The starting design was a nanobody modelled against a largely helical surface of an AraC-family transcriptional regulator from Solobacterium moorei.

Target sequence: MTYSQNQMIIMKTTDYIAQHYQDSIPLSKLLQIANMPKSYYLRLFRQYIGTTPHNYLLSLHITKAKEYLEITSMTIHEIACILGFTDDAAFSNCFRATMKTSPFQYLKNAITKQQIQ

Starting nanobody: QVQLQESGGGLVQPGGSLRLSCAASGFIFSLVSMSWVRQAPGEGREWVSYIDPDGTETYYADSVKGRFTIARDNVKNTLYLLMDSLKSDDTAVYYCARNIIFFPPGDDDSAYDVWGQGTQVTVSS

Modelled complex:
């Protein structure tokens, strides 16, 4: 499968988001990479990815949080810090809104599944 | 523009197998999560399975665990559902759907922004 030029441009901006997810990513930086007017970029991003650039970044944050909870002994505070959240409550609220369970409950469920097998 | 097209449904006996396919076009398939959702006659939609963008995380409804397998081919932009050990309760229209979030959304229809037309699966002797 080959991608169109516009699809490749959107992919460059998702690559940038994935490489810099721990930092603040201003929309102006994504527009600079895409070399497009704001409204056109946001329309294409939604068309090709299905959400906004900020929600895409949020999904990456939650995906990384799941990995840290499953693989490491990092505390909730350490995870919130490494992912760039302003505080533990901001992280926990975001995680719960997305995953429909708290970070603590998620970790507890993952440990239980491991012990059953 | 953005399109999902299911295929592979049909009539099968209990204990039989089917493979559903969903052809995706008009978006960057490899960067999005996808789900299968089914709807039996007179019932609401029931989430069946979810797969993340690279195919490494998969989730299943309890009713199909161990019998169904979700897979994706990011080169061919195709989503699959391999259904084994089919039961009459599996009779439904099966839809593929593009998730707007990166976790299994369950039965919440607002978590999907693109749906296919559906393919009928009928399990009867």
């Amino acid at each position: 499968m080959t991608y169109s030029q516009n699809q490749m441009i959107i992919m460059k901006t998702t690559d940038y988001i994935a490489q810099h997810y721990q930092d603040s990513i201003p929309l102006s930086k994504l527009l600079q990479i895409a070399n497009m007017p704001k409204s056109y970029y946001l329309r294409l991003f939604r068309q090709y990815i299905g959400t906004t650039p900020h929600n895409y970044l949020l999904s990456l944050h939650i995906t990384k949080a799941k990995e840290y909870l499953e693989i490491t002994s990092m505390t909730i505070h350490e995870i919130a810090c490494i992912l760039g959240f302003t505080d533990d409550a901001a992280f926990s609220n975001c995680f719960r809104a997305t995953m429909k369970t708290s970070p603590f409950q998620y970790l507890k469920n993952a440990i239980t599944k491991q012990q059953i097998q | 523009q953005v399109q999902l097209q299911e295929s592979g449904g049909g009539l099968v006996q209990p204990g039989g197998s089917l493979r559903l396919s969903c052809a995706a076009s008009g978006f960057i398939f490899s960067l999005v999560s996808m789900s299968w959702v089914r709807q039996a006659p007179g019932e609401g939609r029931e989430w069946v399975s979810y797969i993340d963008p690279d195919g490494t995380e998969t989730y299943y409804a309890d009713s199909v665990k161990g019998r169904f397998t979700i897979a994706r081919d990011n080169v061919k932009n195709t989503l699959y559902l391999l259904m084994d050990s089919l039961k009459s309760d599996d009779t439904a229209v099966y839809y593929c759907a593009r998730n707007i979030i990166f976790f299994p959304p369950g039965d919440d229809d607002s978590a999907y922004d693109v749906w296919g037309q559906g393919t009928q699966v009928t399990v009867s002797s």

Numbering runs sequentially along each chain rather than by an antibody scheme. In the binder's CDR1, Ile28 sat among target Gln7, Ile10, Met11, Tyr48 and Ile49, flanked by binder Phe27, Leu31 and Val32. Glu57 of CDR2 formed a salt bridge with target Lys66. In CDR3, Arg98 hydrogen-bonded to the backbone of target Gln47, Phe102 lay against target Tyr56 and Ser59, and Phe103 covered target Thr98 and Met99.

Every structure and outcome here came from computation, not from an assay. All mutations were in the binder, each variant being made from and compared with the parent sequence, the best design up to that point.

## Variant 1: positions 27, 98, 102 and 103

Tyrosine in place of Phe27, proline in place of Arg98, glutamate in place of Phe102 and methionine in place of Phe103 were together computed to be strongly unfavorable. No reliable pose emerged. Proline cannot reproduce arginine's hydrogen bond to target Gln47, though CDR3 also lost two aromatic rings.

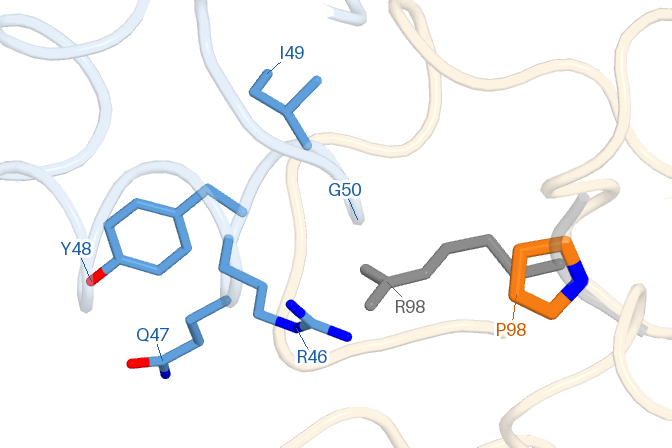
Proline (orange) in place of Arg98 (gray), laid onto the parent pose beside target Arg46 to Gly50 (blue). Each close-up shows one of several predicted models, with close polar atoms joined by dashes; the discussion ignores those that don't recur across predictions.

## Variant 2: position 100

Threonine in place of Ile100 was computed to be favorable and entered the parent sequence. Isoleucine had only grazed target Gly50 and Thr51, whereas threonine made a backbone hydrogen bond to the latter. The smaller side chain may have let the loop settle closer.

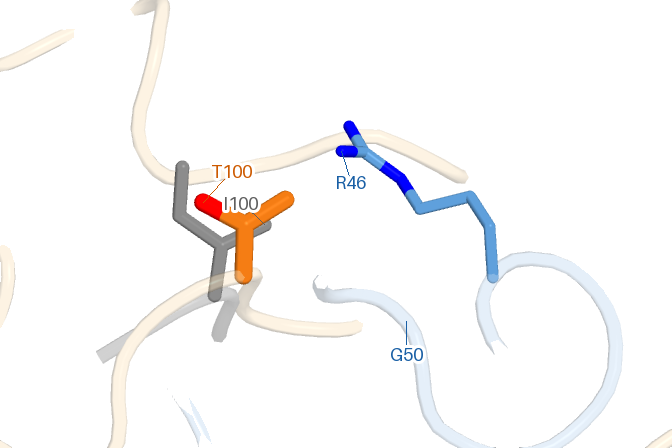
Threonine in place of Ile100, with target Arg46 and Gly50.

## Variant 3: position 103

With proline in place of Phe103, the computed effect was strongly unfavorable. Phenylalanine had rested on target Ser59, Ile62, Thr98 and Met99, and the variant could not be placed confidently. In this sequence, the loop perhaps could not absorb both lost packing and a constrained backbone.

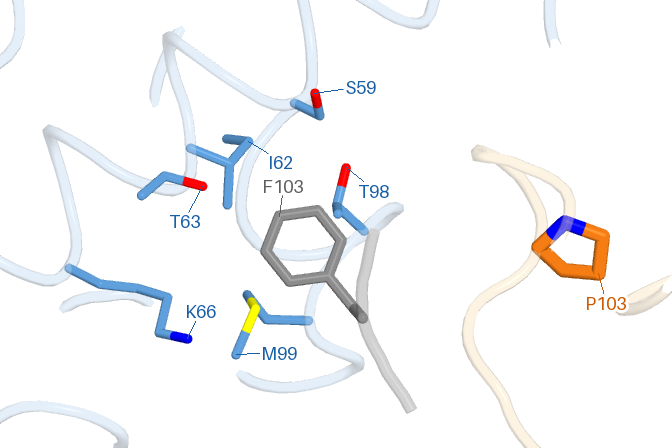
Proline in place of Phe103, overlaid on the parent pose near target Ser59, Ile62, Thr98 and Met99.

## Variant 4: positions 27, 52, 57 and 101

Leucine in place of Phe27, serine in place of Asp52, aspartate in place of Glu57 and glutamine in place of Ile101 were computed to be favorable, and all were kept. Position 27 traded packing against target Tyr48 for a backbone hydrogen bond to target Gln7. The shorter acid still reached target Lys66, and binder Arg98 gained contact with target Gly50. Positions 52 and 101 had no persistent partner before or after. No single mutation could be credited.

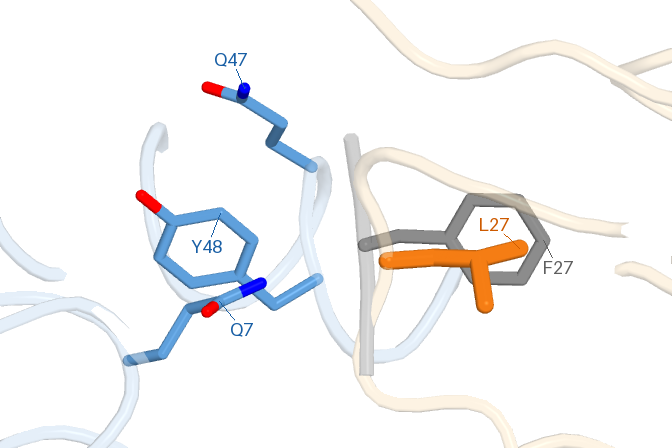
Leucine in place of Phe27, with target Gln7, Gln47 and Tyr48.

## Variant 5: positions 28, 32, 59 and 100

This variant carried phenylalanine in place of both Ile28 and Val32, methionine in place of Tyr59 and asparagine in place of Thr100, and was computed to be highly unfavorable. Its pose was uncertain. Two new rings may have crowded target Ile49, and methionine lacks the hydroxyl of binder Tyr59, which had hydrogen-bonded to target Lys66 and Tyr106.

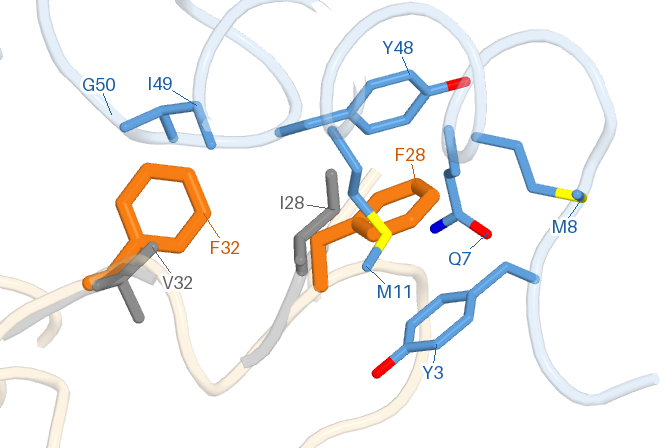
Phenylalanines in place of Ile28 and Val32, overlaid on the parent pose near target Met11, Tyr48 and Ile49.

## Variant 6: positions 26, 31, 32 and 98

Combining tyrosine in place of Gly26, glutamine in place of Leu31, leucine in place of Val32 and asparagine in place of Arg98 was computed to be strongly unfavorable. No dependable complex was predicted. Possible causes include a polar amide where binder Leu31 had met target Thr14 and Ile49, and an asparagine too short to reach target Gln47.

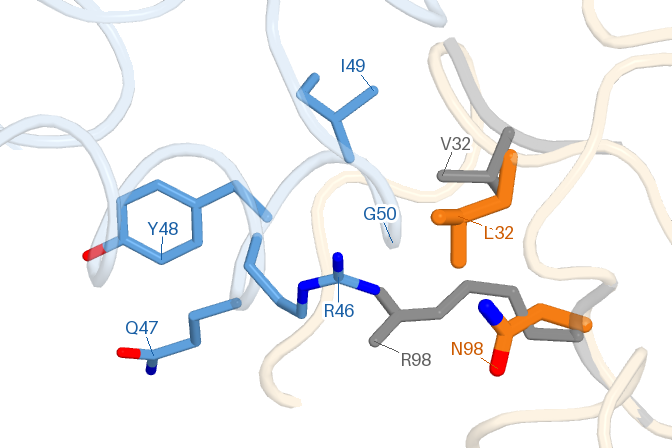
Asparagine in place of Arg98 and leucine in place of Val32, overlaid on the parent pose near target Arg46 to Gly50.

## Variant 7: position 104

Alanine in place of Pro104 was computed to be unfavorable. Neither residue steadily touched the target, and binder Asn77 gained contact with target Met1. The contacts did not explain the result.

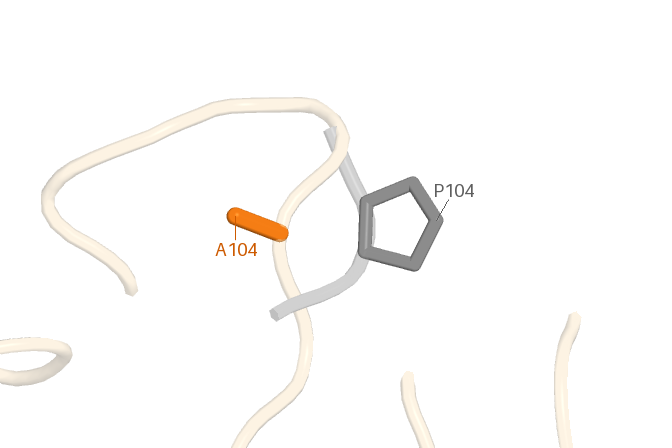
Alanine in place of Pro104, with no target residue near enough to draw.

## Variant 8: positions 32, 98, 100 and 102

Leucine in place of Val32, serine in place of Arg98 and asparagine in place of both Thr100 and Phe102 gave a very unfavorable computed result. The binder's placement was unresolved. It plausibly missed arginine's reach to target Gln47 and the ring that had covered target Thr51, Tyr56 and Ser59.

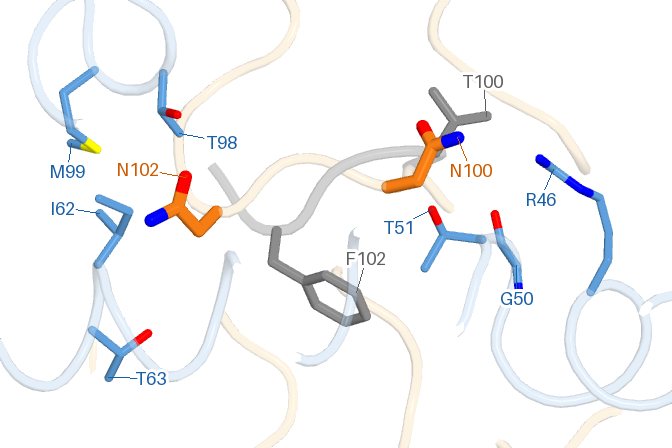
Asparagines in place of Thr100 and Phe102, overlaid on the parent pose near target Gly50, Thr51 and Ile62.

## Variant 9: positions 27, 28, 57 and 102

With phenylalanine in place of both Leu27 and Ile28, serine in place of Asp57 and leucine in place of Phe102, the variant was computed to be strongly unfavorable. Much of the packing survived: Phe27 returned to target Tyr48, Phe28 kept isoleucine's contacts and added target Tyr3, and Leu102 lay on target Tyr56, Ser59 and Leu60. However, the salt bridge to target Lys66 and the hydrogen bond to target Gln7 disappeared, losses that may have outweighed any added packing.

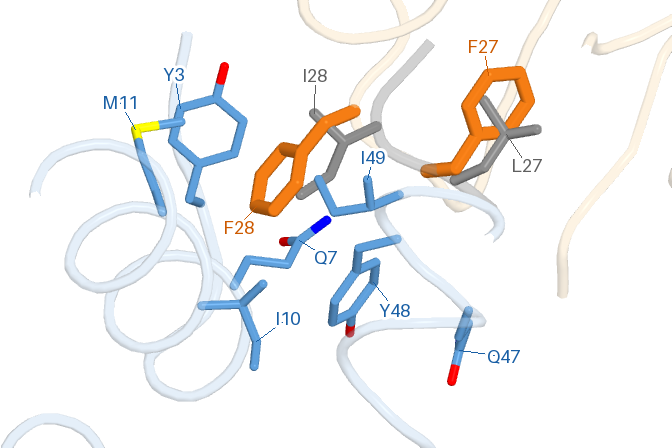
Phenylalanines in place of Leu27 and Ile28, with target Tyr3, Gln7, Met11 and Tyr48.

## Variant 10: positions 31, 57 and 59

Phenylalanine in place of Leu31, glycine in place of Asp57 and arginine in place of Tyr59 were computed to be unfavorable. The new ring additionally reached target Tyr56 and binder Phe103 gained target Ala97 and Lys100, while binder Ile28 lost target Ile10. Arg59 merely brushed target Met99. Target Lys66 lost both its salt bridge and its hydrogen bond from CDR2, a likely cost.

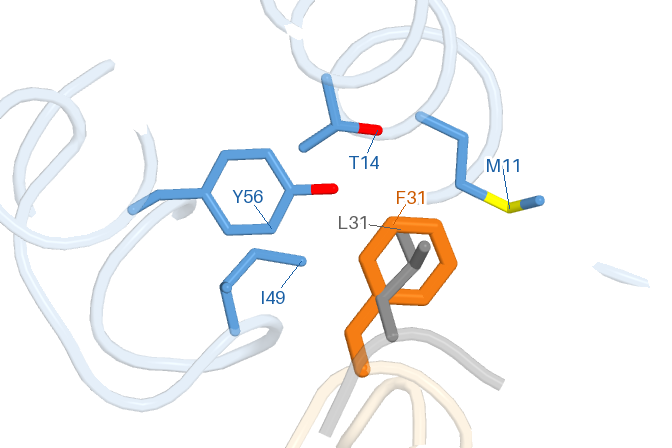
Phenylalanine in place of Leu31, with target Met11, Thr14, Ile49 and Tyr56.

## Variant 11: positions 26, 57, 98 and 103

Together, leucine in place of Gly26, proline in place of Asp57, histidine in place of Arg98 and leucine in place of Phe103 were computed to be highly unfavorable. No trustworthy pose remained, perhaps because the charged partners of target Lys66 and Gln47 were removed at once.

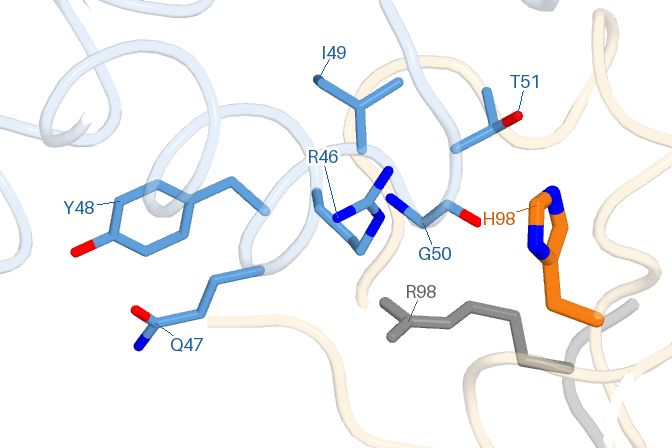
Histidine in place of Arg98, with target Arg46 to Thr51.

## Variant 12: positions 54, 103 and 104

Serine in place of Asp54, proline in place of Phe103 and alanine in place of Pro104 were computed to be favorable, giving a new parent sequence. Position 54 still had no steady contact, but CDR3 changed partners. Pro103 packed against target Ile62, Thr63, Lys66 and Met99, and Ala104 against target Met99. Binder Phe102 gained target Leu60 and a backbone hydrogen bond to target Ser59, and binder Asp107 reached target Lys100. Binder Thr100 and Phe102 both let go of target Thr51.

Each CDR3 mutation had been unfavorable alone, the proline on an earlier parent sequence. Together they moved the proline back one residue, which may have shaped a better-fitting turn, although Ser54 could also have contributed.

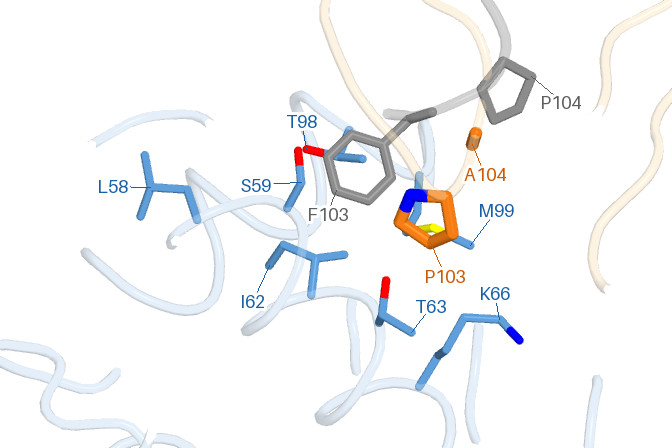
Proline in place of Phe103 and alanine in place of Pro104, with target Ile62, Thr63, Lys66 and Met99.

## Variant 13: position 102

Asparagine in place of Phe102 was computed to be strongly unfavorable. A hydrogen bond to target Asn55 replaced the contacts with target Tyr56, Ser59 and Leu60. Binder Arg98, Pro103 and Asp107 also lost contacts with target Arg46, Thr63 and Lys100, respectively, suggesting that the ring had helped seat the whole loop.

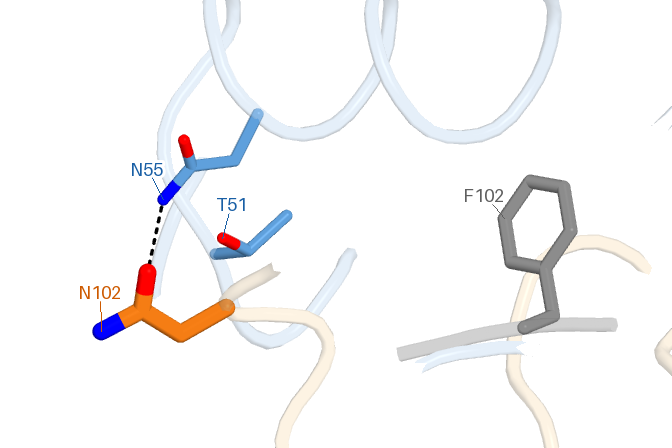
Asparagine in place of Phe102, with the parent binder laid onto the new pose near target Thr51 and Asn55.

## Variant 14: position 98

For tyrosine in place of Arg98, the computed effect was very unfavorable, and the pose became unreliable. Arginine had lain over target Gly50 and hydrogen-bonded to the backbone of target Arg46 and Gln47. Carbonyls exposed at a helix end suit a positive group with several donors, a role tyrosine probably could not fill.

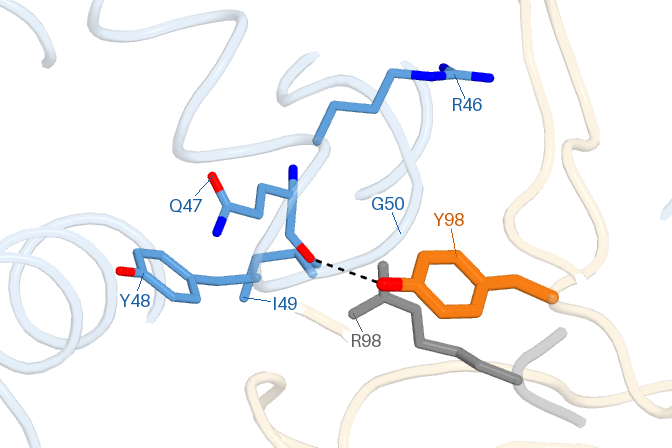
Tyrosine in place of Arg98, with target Arg46 to Gly50.

## Variant 15: position 57

Isoleucine in place of Asp57 was computed to be strongly unfavorable, leaving no well-defined complex. A hydrocarbon side chain cannot form the salt bridge with target Lys66, so this single mutation supported the inference that the charge pair mattered.

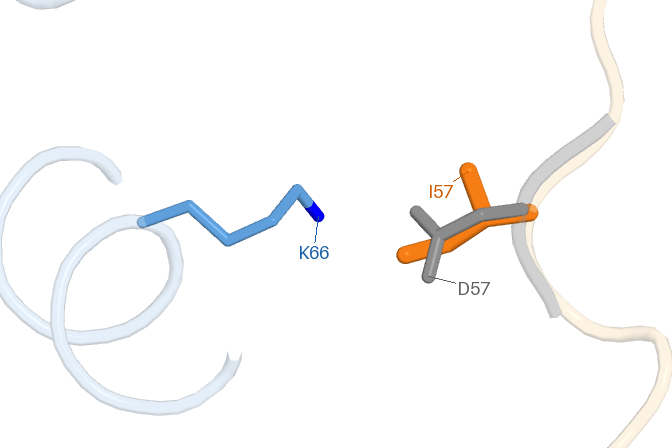
Isoleucine in place of Asp57, overlaid on the parent pose beside target Lys66.

## Variant 16: position 104

Putting lysine in place of Ala104 was computed to be highly unfavorable. Alanine had nestled against target Met99, while the variant had no convincing placement. Lysine may have been too long, or repelled by target Lys100.

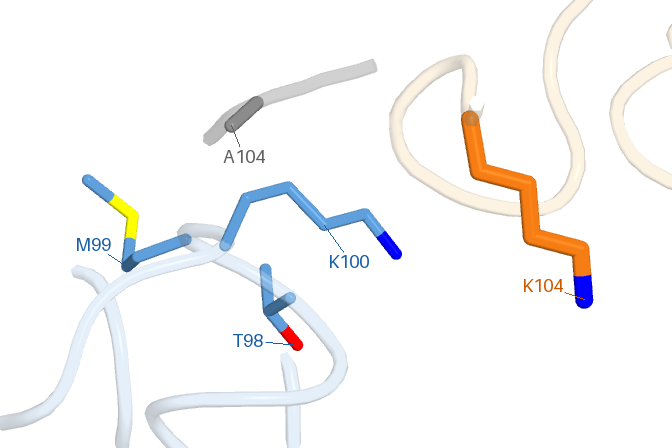
Lysine in place of Ala104, overlaid on the parent pose near target Thr98, Met99 and Lys100.

## Variant 17: positions 32, 98, 102 and 103

Tryptophan in place of Val32, tyrosine in place of Arg98, leucine in place of Phe102 and glutamine in place of Pro103 were computed to be strongly unfavorable. No pose was secure. The tyrosine, which removed arginine's bonds to the target backbone, had been very damaging alone, so little could be inferred about the rest.

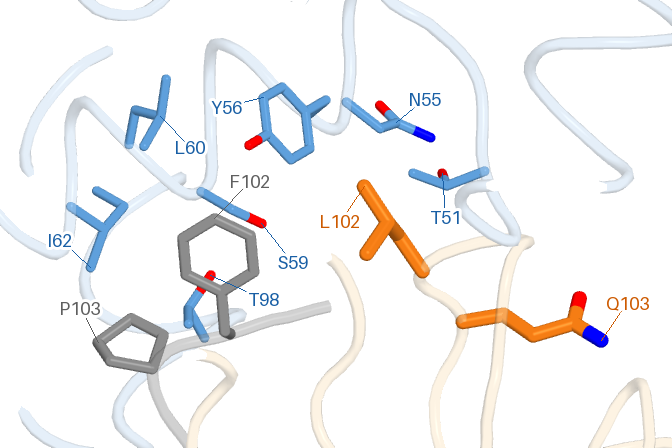
Leucine in place of Phe102 and glutamine in place of Pro103, overlaid on the parent pose near target Tyr56, Ser59, Leu60 and Ile62.

## The resulting design and the target's preferences

Variant 12 was the best design, computed to be far more favorable than the start, with a confidently predicted interface. It carried Leu27, Ser52, Ser54, Asp57, Thr100, Gln101, Pro103 and Ala104.

Final nanobody: QVQLQESGGGLVQPGGSLRLSCAASGLIFSLVSMSWVRQAPGEGREWVSYISPSGTDTYYADSVKGRFTIARDNVKNTLYLLMDSLKSDDTAVYYCARNTQFPAPGDDDSAYDVWGQGTQVTVSS

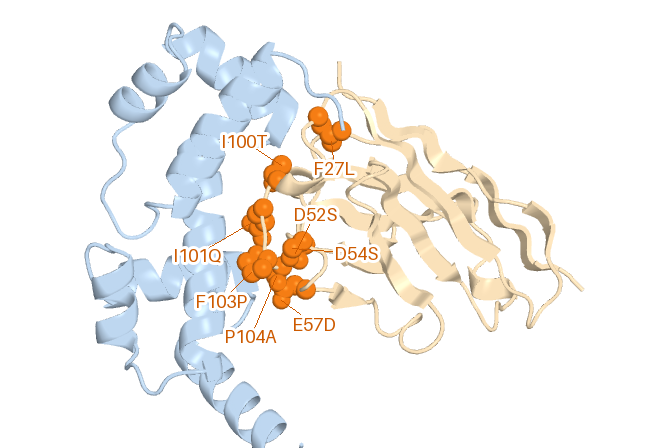
The final complex, with the target pale blue, the binder pale orange and side chains differing from the start as orange spheres.

The predictions favored three binder anchors, each supported by a single mutation: arginine at 98 for the backbone of target Arg46 and Gln47, phenylalanine at 102 for target Tyr56, Ser59 and Leu60, and an acid at 57 for target Lys66. Near target Met99 they favored binder Pro103 and Ala104 as a pair, in a loop whose Asp107 formed a salt bridge with target Lys100. In CDR1 they favored aliphatic Ile28, Leu31 and Val32 around target Ile49, although alternatives were tried only in combinations.

By these predictions, the changes to avoid were losing the charge at binder position 57 or 98, a small polar residue at 102, lysine at 104, either half of the proline shift alone and, less certainly, extra bulk at 28, 31 or 32.